Designing a minibinder for an excisionase-family DNA binding protein

The surface this binder covers combines nonpolar side chains, on the target's strands and the neighboring loops and helix, with a helical stretch rich in polar and positively charged residues. The target is an excisionase-family DNA binding domain protein from Caldicellulosiruptor, possibly just one domain of it.

Target sequence: MEIINLQKQREKIKRATYSIEEVAKLLGVSYKLASKLVHSKGFPKIQIGRRILIPKDLFWEWLKNNPEIKI

Starting minibinder, 78 residues: SSDEELAKAFESLLSFVKMGVSPEELQPIVVEILEEFGLPPEEVSEDFTKEEVFEYGKKIAKKLGNEELYRKAEEAES

Here is the predicted structure of the unmutated complex.
């Protein structure tokens, strides 16, 4: 029962959020630069333990409002 | 501390609600928070709503004795 729910929840989080590494790939930049952007004030992220997660819908909204960021 | 980290995670979550994050994106994030901090994730319903974020925020604030988090959850709700 718990194993089935955990598998389903891990799939949901993968669909709902990006990691910093995924942001780097989406922007076509180094991990170091992506991390700097993610840690900047106003960037939509949440820290959960040692992980940083970025809600996908908020990431794209942020990018739309920050057109100076090159893709 | 673990208590401060939990409160900070819920403050971020409340800000996501203000930014218009869908319940479909919020639900798995809430589950991840609860699991990280050793709280029962089965309390999060499959029919999750943004109002449940406010309820969880108040519940966590009471557990931690964190009046500022409680006030933030009330403000987000209203």
């Amino acid at each position: 029962m718990e194993i089935i729910n955990l598998q389903k929840q891990r799939e949901k989080i993968k669909r709902a959020t990006y990691s910093i590494e995924e942001v780097a790939k989406l922007l076509g930049v180094s991990y170091k630069l992506a991390s700097k952007l993610v840690h900047s004030k106003g960037f939509p992220k949440i820290q959960i333990g040692r992980r940083i997660l970025i809600p996908k819908d908020l990431f794209w909204e942020w990018l739309k409002n920050n057109p100076e960021i090159k893709i | 501390s673990s208590d401060e980290e939990l409160a900070k995670a819920f403050e971020s979550l409340l800000s996501f609600v203000k930014m218009g994050v869908s319940p479909e994106e919020l639900q798995p994030i809430v589950v991840e928070i609860l699991e990280e901090f050793g709280l029962p994730p089965e309390e999060v319903s499959e029919d999750f709503t943004k109002e449940e974020v406010f309820e969880y925020g108040k519940k966590i604030a009471k557990k931690l004795g964190n009046e500022e988090l409680y006030r933030k959850a009330e403000e987000a709700e209203s």

All structures and binding outcomes here are computed predictions, not measurements. Each mutant is made from the best binder so far, the working design, and compared with it.

1. Do Val21→Ile and Ile33→Arg help or hurt? Result: They hurt predicted binding badly. Binder Val21 rests against target Leu58, and binder Ile33 against target Ile46 and Ile48, but the mutant cannot be placed reliably on the target. Pushing a charged arginine against isoleucines is a plausible cause, although neither mutation is tested alone.

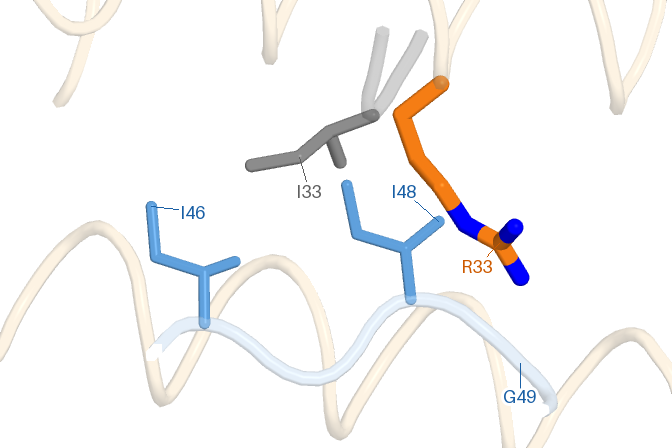
Ile33→Arg beside target Ile46, Ile48 and Gly49, with the old side chain gray, the new one orange and target residues blue. The close-ups each come from a single predicted structure, whose polar contacts are dashed; the text counts only contacts that most of the models share.

2. What does Gln27→Met mean for binding? Result: Greatly reduced binding is predicted. Gln27, on the binder's second helix, hydrogen bonds to target Gln9. Methionine has similar reach but no amide, and no dependable bound arrangement emerges, which suggests that this polar contact helps position the helix.

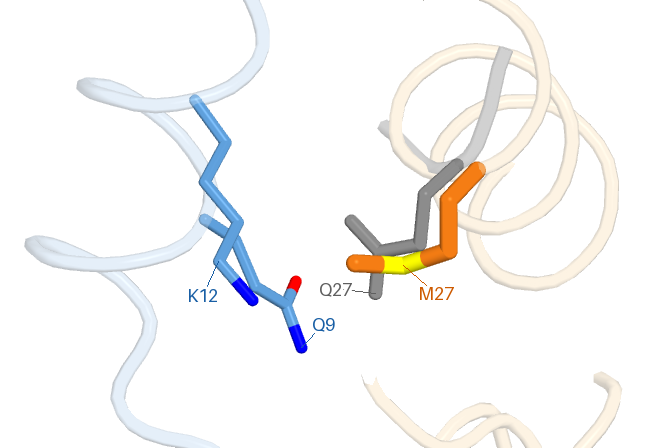
Gln27→Met beside target Gln9 and Lys12.

3. Does Ile29→Met undermine the working design? Result: No, it keeps pace in the prediction. Binder residue 29 still touches target Thr17 and trades target Ile46 for Pro55. Meanwhile binder Leu13 reaches target Ile46, and binder Phe16 loses target Pro44. A flexible nonpolar replacement seems to reshuffle the packing without improving it, so Ile29 stays.

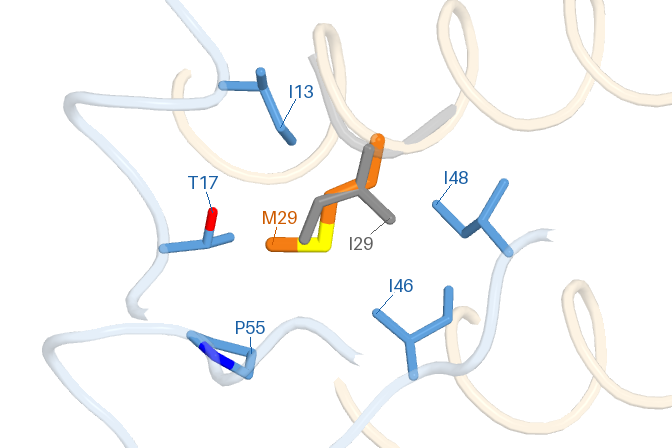
Ile29→Met among target residues including Thr17, Ile46 and Pro55.

4. Would ordering Ile29→Trp with Glu32→Trp give us a better binder? Result: No, a far worse one is expected. Binder Ile29 lies against target Thr17 and Ile46, while binder Glu32 touches target Ile13 and forms a salt bridge with target Arg51. The mutant yields no trustworthy complex. The bulky rings may crowd this helix face, but we cannot single out either.

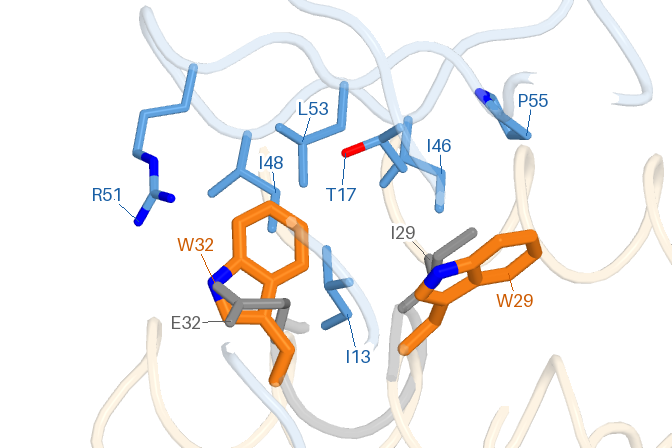
Ile29→Trp and Glu32→Trp near target Ile13, Thr17, Ile46 and Arg51.

5. Does Glu32→Ser help or hurt? Result: Neither, as predicted binding is about the same. The short serine gives up the salt bridge and only grazes target Ile13, Ile48 and Arg51. That bridge appears dispensable, perhaps because pairing the charges barely repays the cost of removing their water. The working design is unchanged.

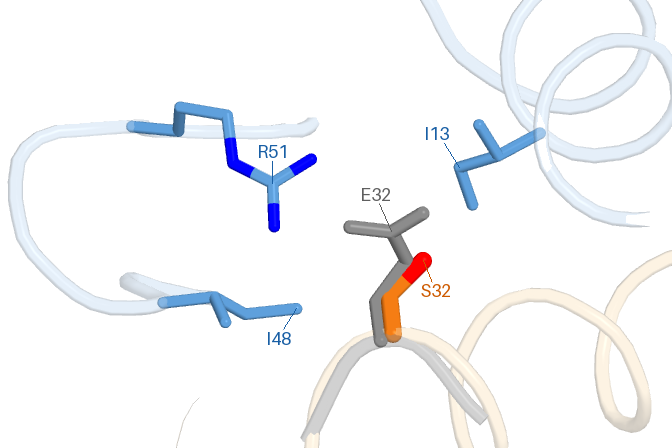
Glu32→Ser beside target Ile13, Ile48 and Arg51.

6. How do Pro28→Leu and Glu35→Phe affect binding? Result: Predicted binding is reduced. Binder Pro28 sits against target Lys12 and Ile13. Leucine retains only Lys12, while its backbone hydrogen bonds to target Gln9. Binder Phe35 settles on target Leu6, which the glutamate hardly reached, and binder Glu32 gains contacts, including a salt bridge to target Arg10. However, binder Glu25, Gln27 and Ile29 lose contacts with target Asp57, Gln9 and Thr17, respectively, so the helix may sit less well overall.

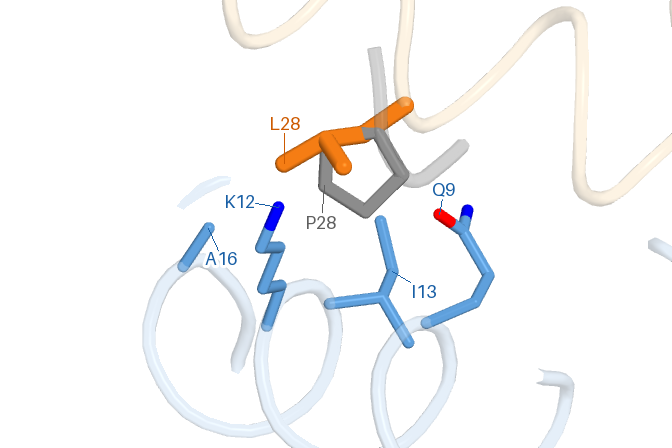
Pro28→Leu beside target Gln9, Lys12, Ile13 and Ala16.

7. Does Phe16→Trp undermine what the working design does well? Result: Yes, modelled binding suffers severely. From the binder's first helix, either ring contacts target Pro44, Lys45, Ile46, Pro55 and Leu58. The losses lie elsewhere: binder Met19 leaves target Leu58, binder Glu25 leaves target Ala16, and binder Gln27 loses its hydrogen bond to target Gln9. The larger ring probably fits only by displacing the rest of the interface.

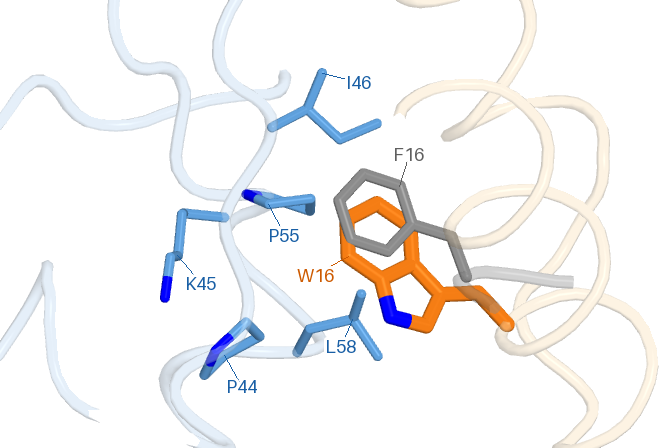
Phe16→Trp among target Pro44, Lys45, Ile46, Pro55 and Leu58.

8. Would Ala9→Gln with Glu36→Asp give us a better binder? Result: No, a much worse one is predicted. Binder Ala9 scarcely reaches the target, whereas glutamine contacts target Ile46 and hydrogen bonds to the backbone of target Gln47. Binder residue 36 keeps target Ile48 and exchanges packing against target Gly49 for a hydrogen bond to its backbone. These contacts do not explain the decline.

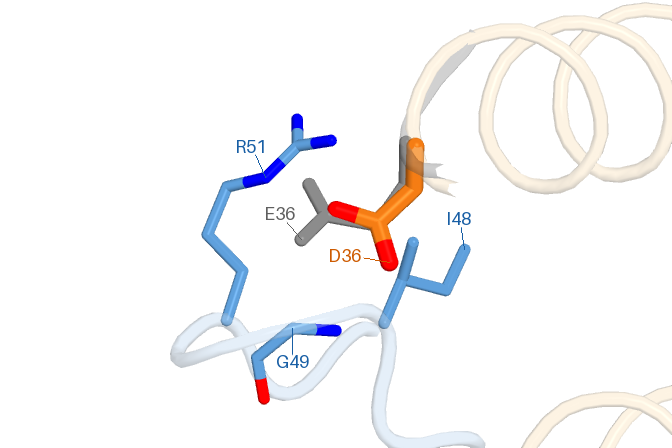
Glu36→Asp beside target Ile48, Gly49 and Arg51.

9. Do Pro28→Asn and Glu32→Leu help or hurt? Result: They hurt, with a large fall in predicted binding. Both original binder residues touch target Ile13, and the mutant has no reliable placement to inspect. Since serine is tolerated at binder position 32, losing the salt bridge is an unlikely explanation by itself. Replacing the proline, adding leucine's bulk, or both could be responsible.

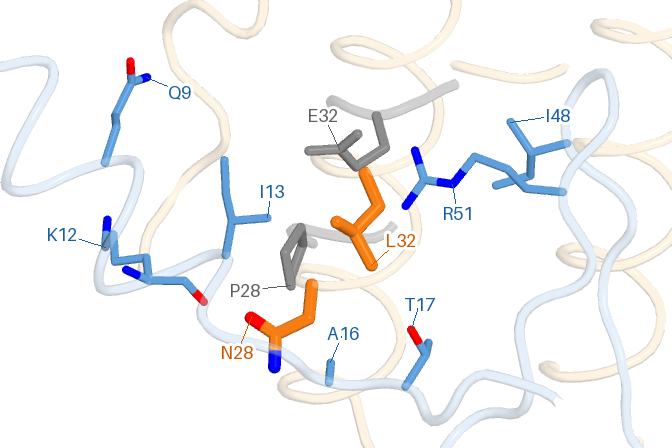
Pro28→Asn and Glu32→Leu near target Lys12, Ile13 and Arg51.

10. What is the consequence of Val21→Leu? Result: Enhanced binding is predicted. In the loop between the binder's first two helices, valine contacts target Leu58. Leucine keeps that contact and also reaches target Pro55, so its extra length probably buries more of this nonpolar patch. This mutant becomes the working design.

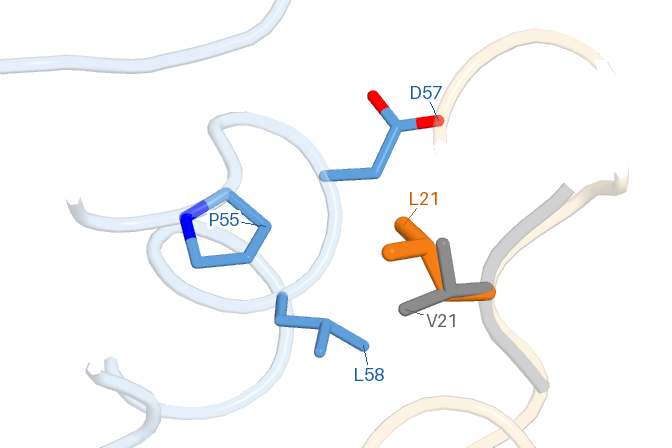
Val21→Leu beside target Pro55, Asp57 and Leu58.

11. Do Phe10→Met and Glu32→Ala undermine the working design? Result: No, they build on it, improving predicted binding. Binder residue 10 has no lasting target contact before or after. Binder Ala32 drops the salt bridge and merely brushes target Ile13, Ile48 and Arg51. Binder Gln27 gains packing against target Gln9 and a hydrogen bond to target Lys12, while binder Ile29 leaves target Thr17 and Ile46. The helix may settle more favorably, though neither mutation can be credited alone. Both are carried forward.

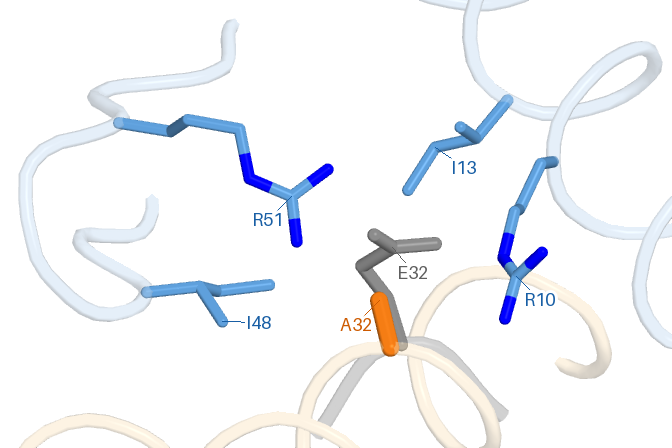
Glu32→Ala beside target Arg10, Ile13, Ile48 and Arg51.

12. Would ordering Pro28→Ala with Pro41→Thr give us a better binder? Result: No, the prediction is far worse. Binder Ala28 keeps target Lys12 and Ile13 but loses the proline's packing against target Gln9. In a binder loop, Thr41 fails to hold the proline's contact with target Leu6. Binder Gln27 also stops packing against target Gln9. New contacts, including a salt bridge from binder Glu24 to target Arg15, evidently do not compensate.

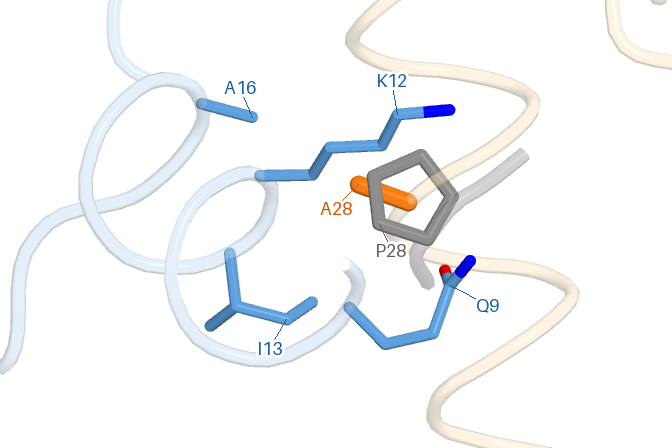
Pro28→Ala beside target Gln9, Lys12, Ile13 and Ala16.

13. Does Pro28→Ala alone help or hurt? Result: It hurts predicted binding. Proline nestles against target Gln9, Lys12 and Ile13, whereas alanine packs only against Lys12, with a hydrogen bond from its backbone to Gln9. Binder Glu24 and Glu25 pick up target Lys12 and Ala16, respectively. Even so, the compact proline ring seems to fit the target helix better than a methyl group does.

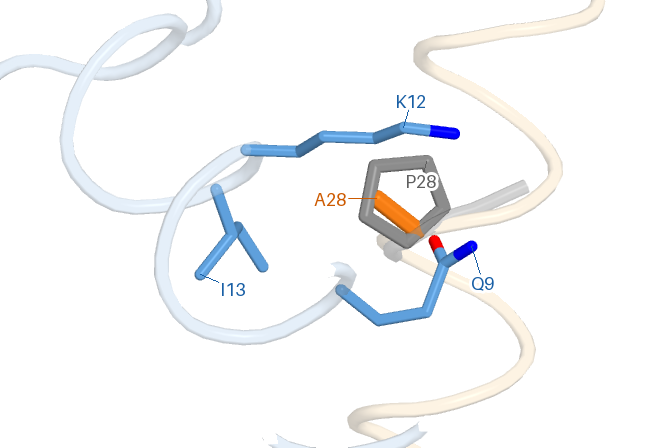
Pro28→Ala beside target Gln9, Lys12 and Ile13.

14. What does Pro41→Thr alone do to binding? Result: Predicted binding is essentially unaltered. Here threonine preserves the contact with target Leu6, plausibly through its methyl group. With no gain, the binder keeps Pro41. Notice that this mutation is harmless alone yet appears to deepen the loss from Pro28→Ala, so effects need not simply add.

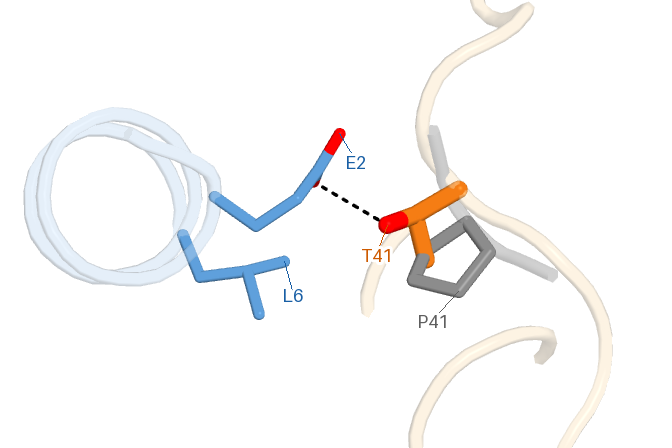
Pro41→Thr beside target Glu2 and Leu6.

15. Does Pro41→Leu undermine the working design? Result: Yes, computed binding weakens. Where proline rests on target Leu6, leucine only skims target Ile4 and Leu6. Binder Glu46 gains a salt bridge to target Lys8, but binder Gln27 loses its packing against target Gln9. Given that threonine is tolerated, leucine's size is a likelier problem than the missing ring.

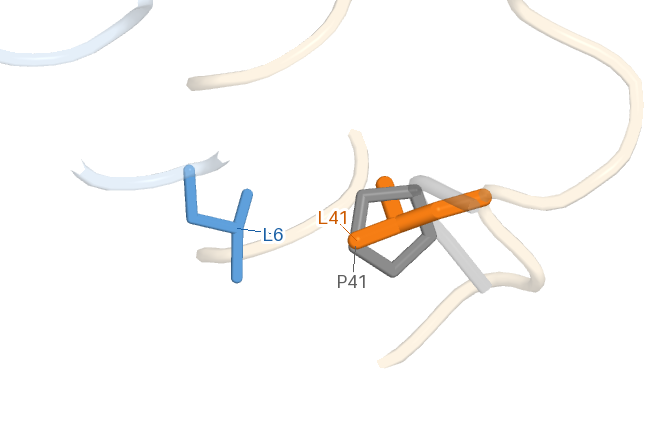
Pro41→Leu beside target Leu6.

16. Would Phe16→His with Glu46→Asp give us a better binder? Result: No, we expect a far worse one. Histidine keeps target Pro44, Ile46 and Leu58, loses target Pro55, and replaces packing against target Lys45 with a hydrogen bond to its backbone. Binder loop residue 46, previously just grazing the target's N-terminal end, forms salt bridges with target Lys8 and Lys12 and a hydrogen bond to target Gln9. Binder Glu25 gains contacts too, but binder Gln27, Ile33 and Glu36 lose packing. A more polar ring may suit the nonpolar patch poorly, though the mutations are not separated.

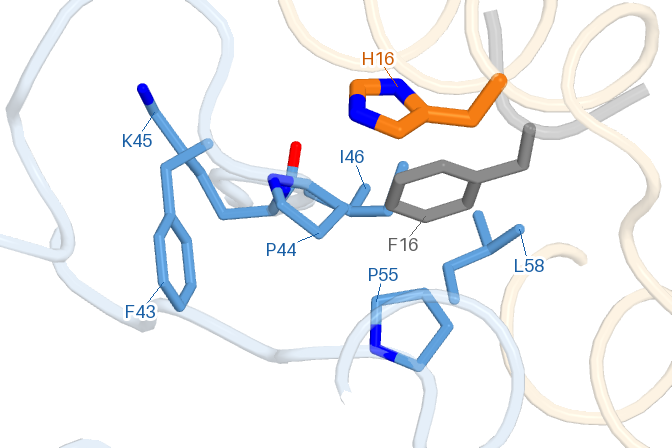
Phe16→His among target Phe43, Pro44, Lys45, Ile46, Pro55 and Leu58.

The best design overall carries Phe10→Met, Val21→Leu and Glu32→Ala. It is predicted to bind better than the start, and its interface is modelled with confidence.

Final sequence: SSDEELAKAMESLLSFVKMGLSPEELQPIVVAILEEFGLPPEEVSEDFTKEEVFEYGKKIAKKLGNEELYRKAEEAES

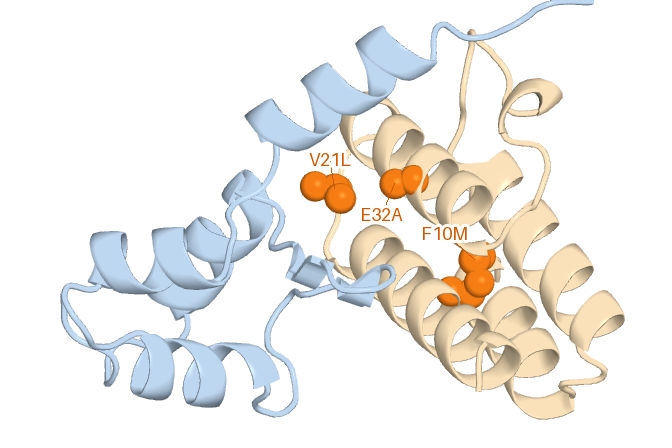
The final complex, with the target pale blue, the binder pale orange and side chains that differ from the start as orange spheres.

So what does this target want? The predictions favor well-fitted nonpolar side chains over target Ile46, Ile48, Pro55 and Leu58. Binder Phe16 is central, supported by Ala9, Ser12, Met19, Ile33 and a leucine at position 21. Along the target's helix, they favor binder Gln27 for hydrogen bonds to target Gln9 and Lys12, and binder Pro28 for close packing. Binder position 29 accepts isoleucine or methionine, position 32 can be small and uncharged, and position 41 suits compact proline or threonine against target Leu6.

The predictions argue against tryptophan at binder position 16, methionine at 27, alanine at 28 and leucine at 41. Less certainly, because the evidence comes from paired mutations, they disfavor histidine at 16, arginine at 33 and bulky rings at 29 and 32. On this surface, they tend to reward preserving the fit over adding salt bridges.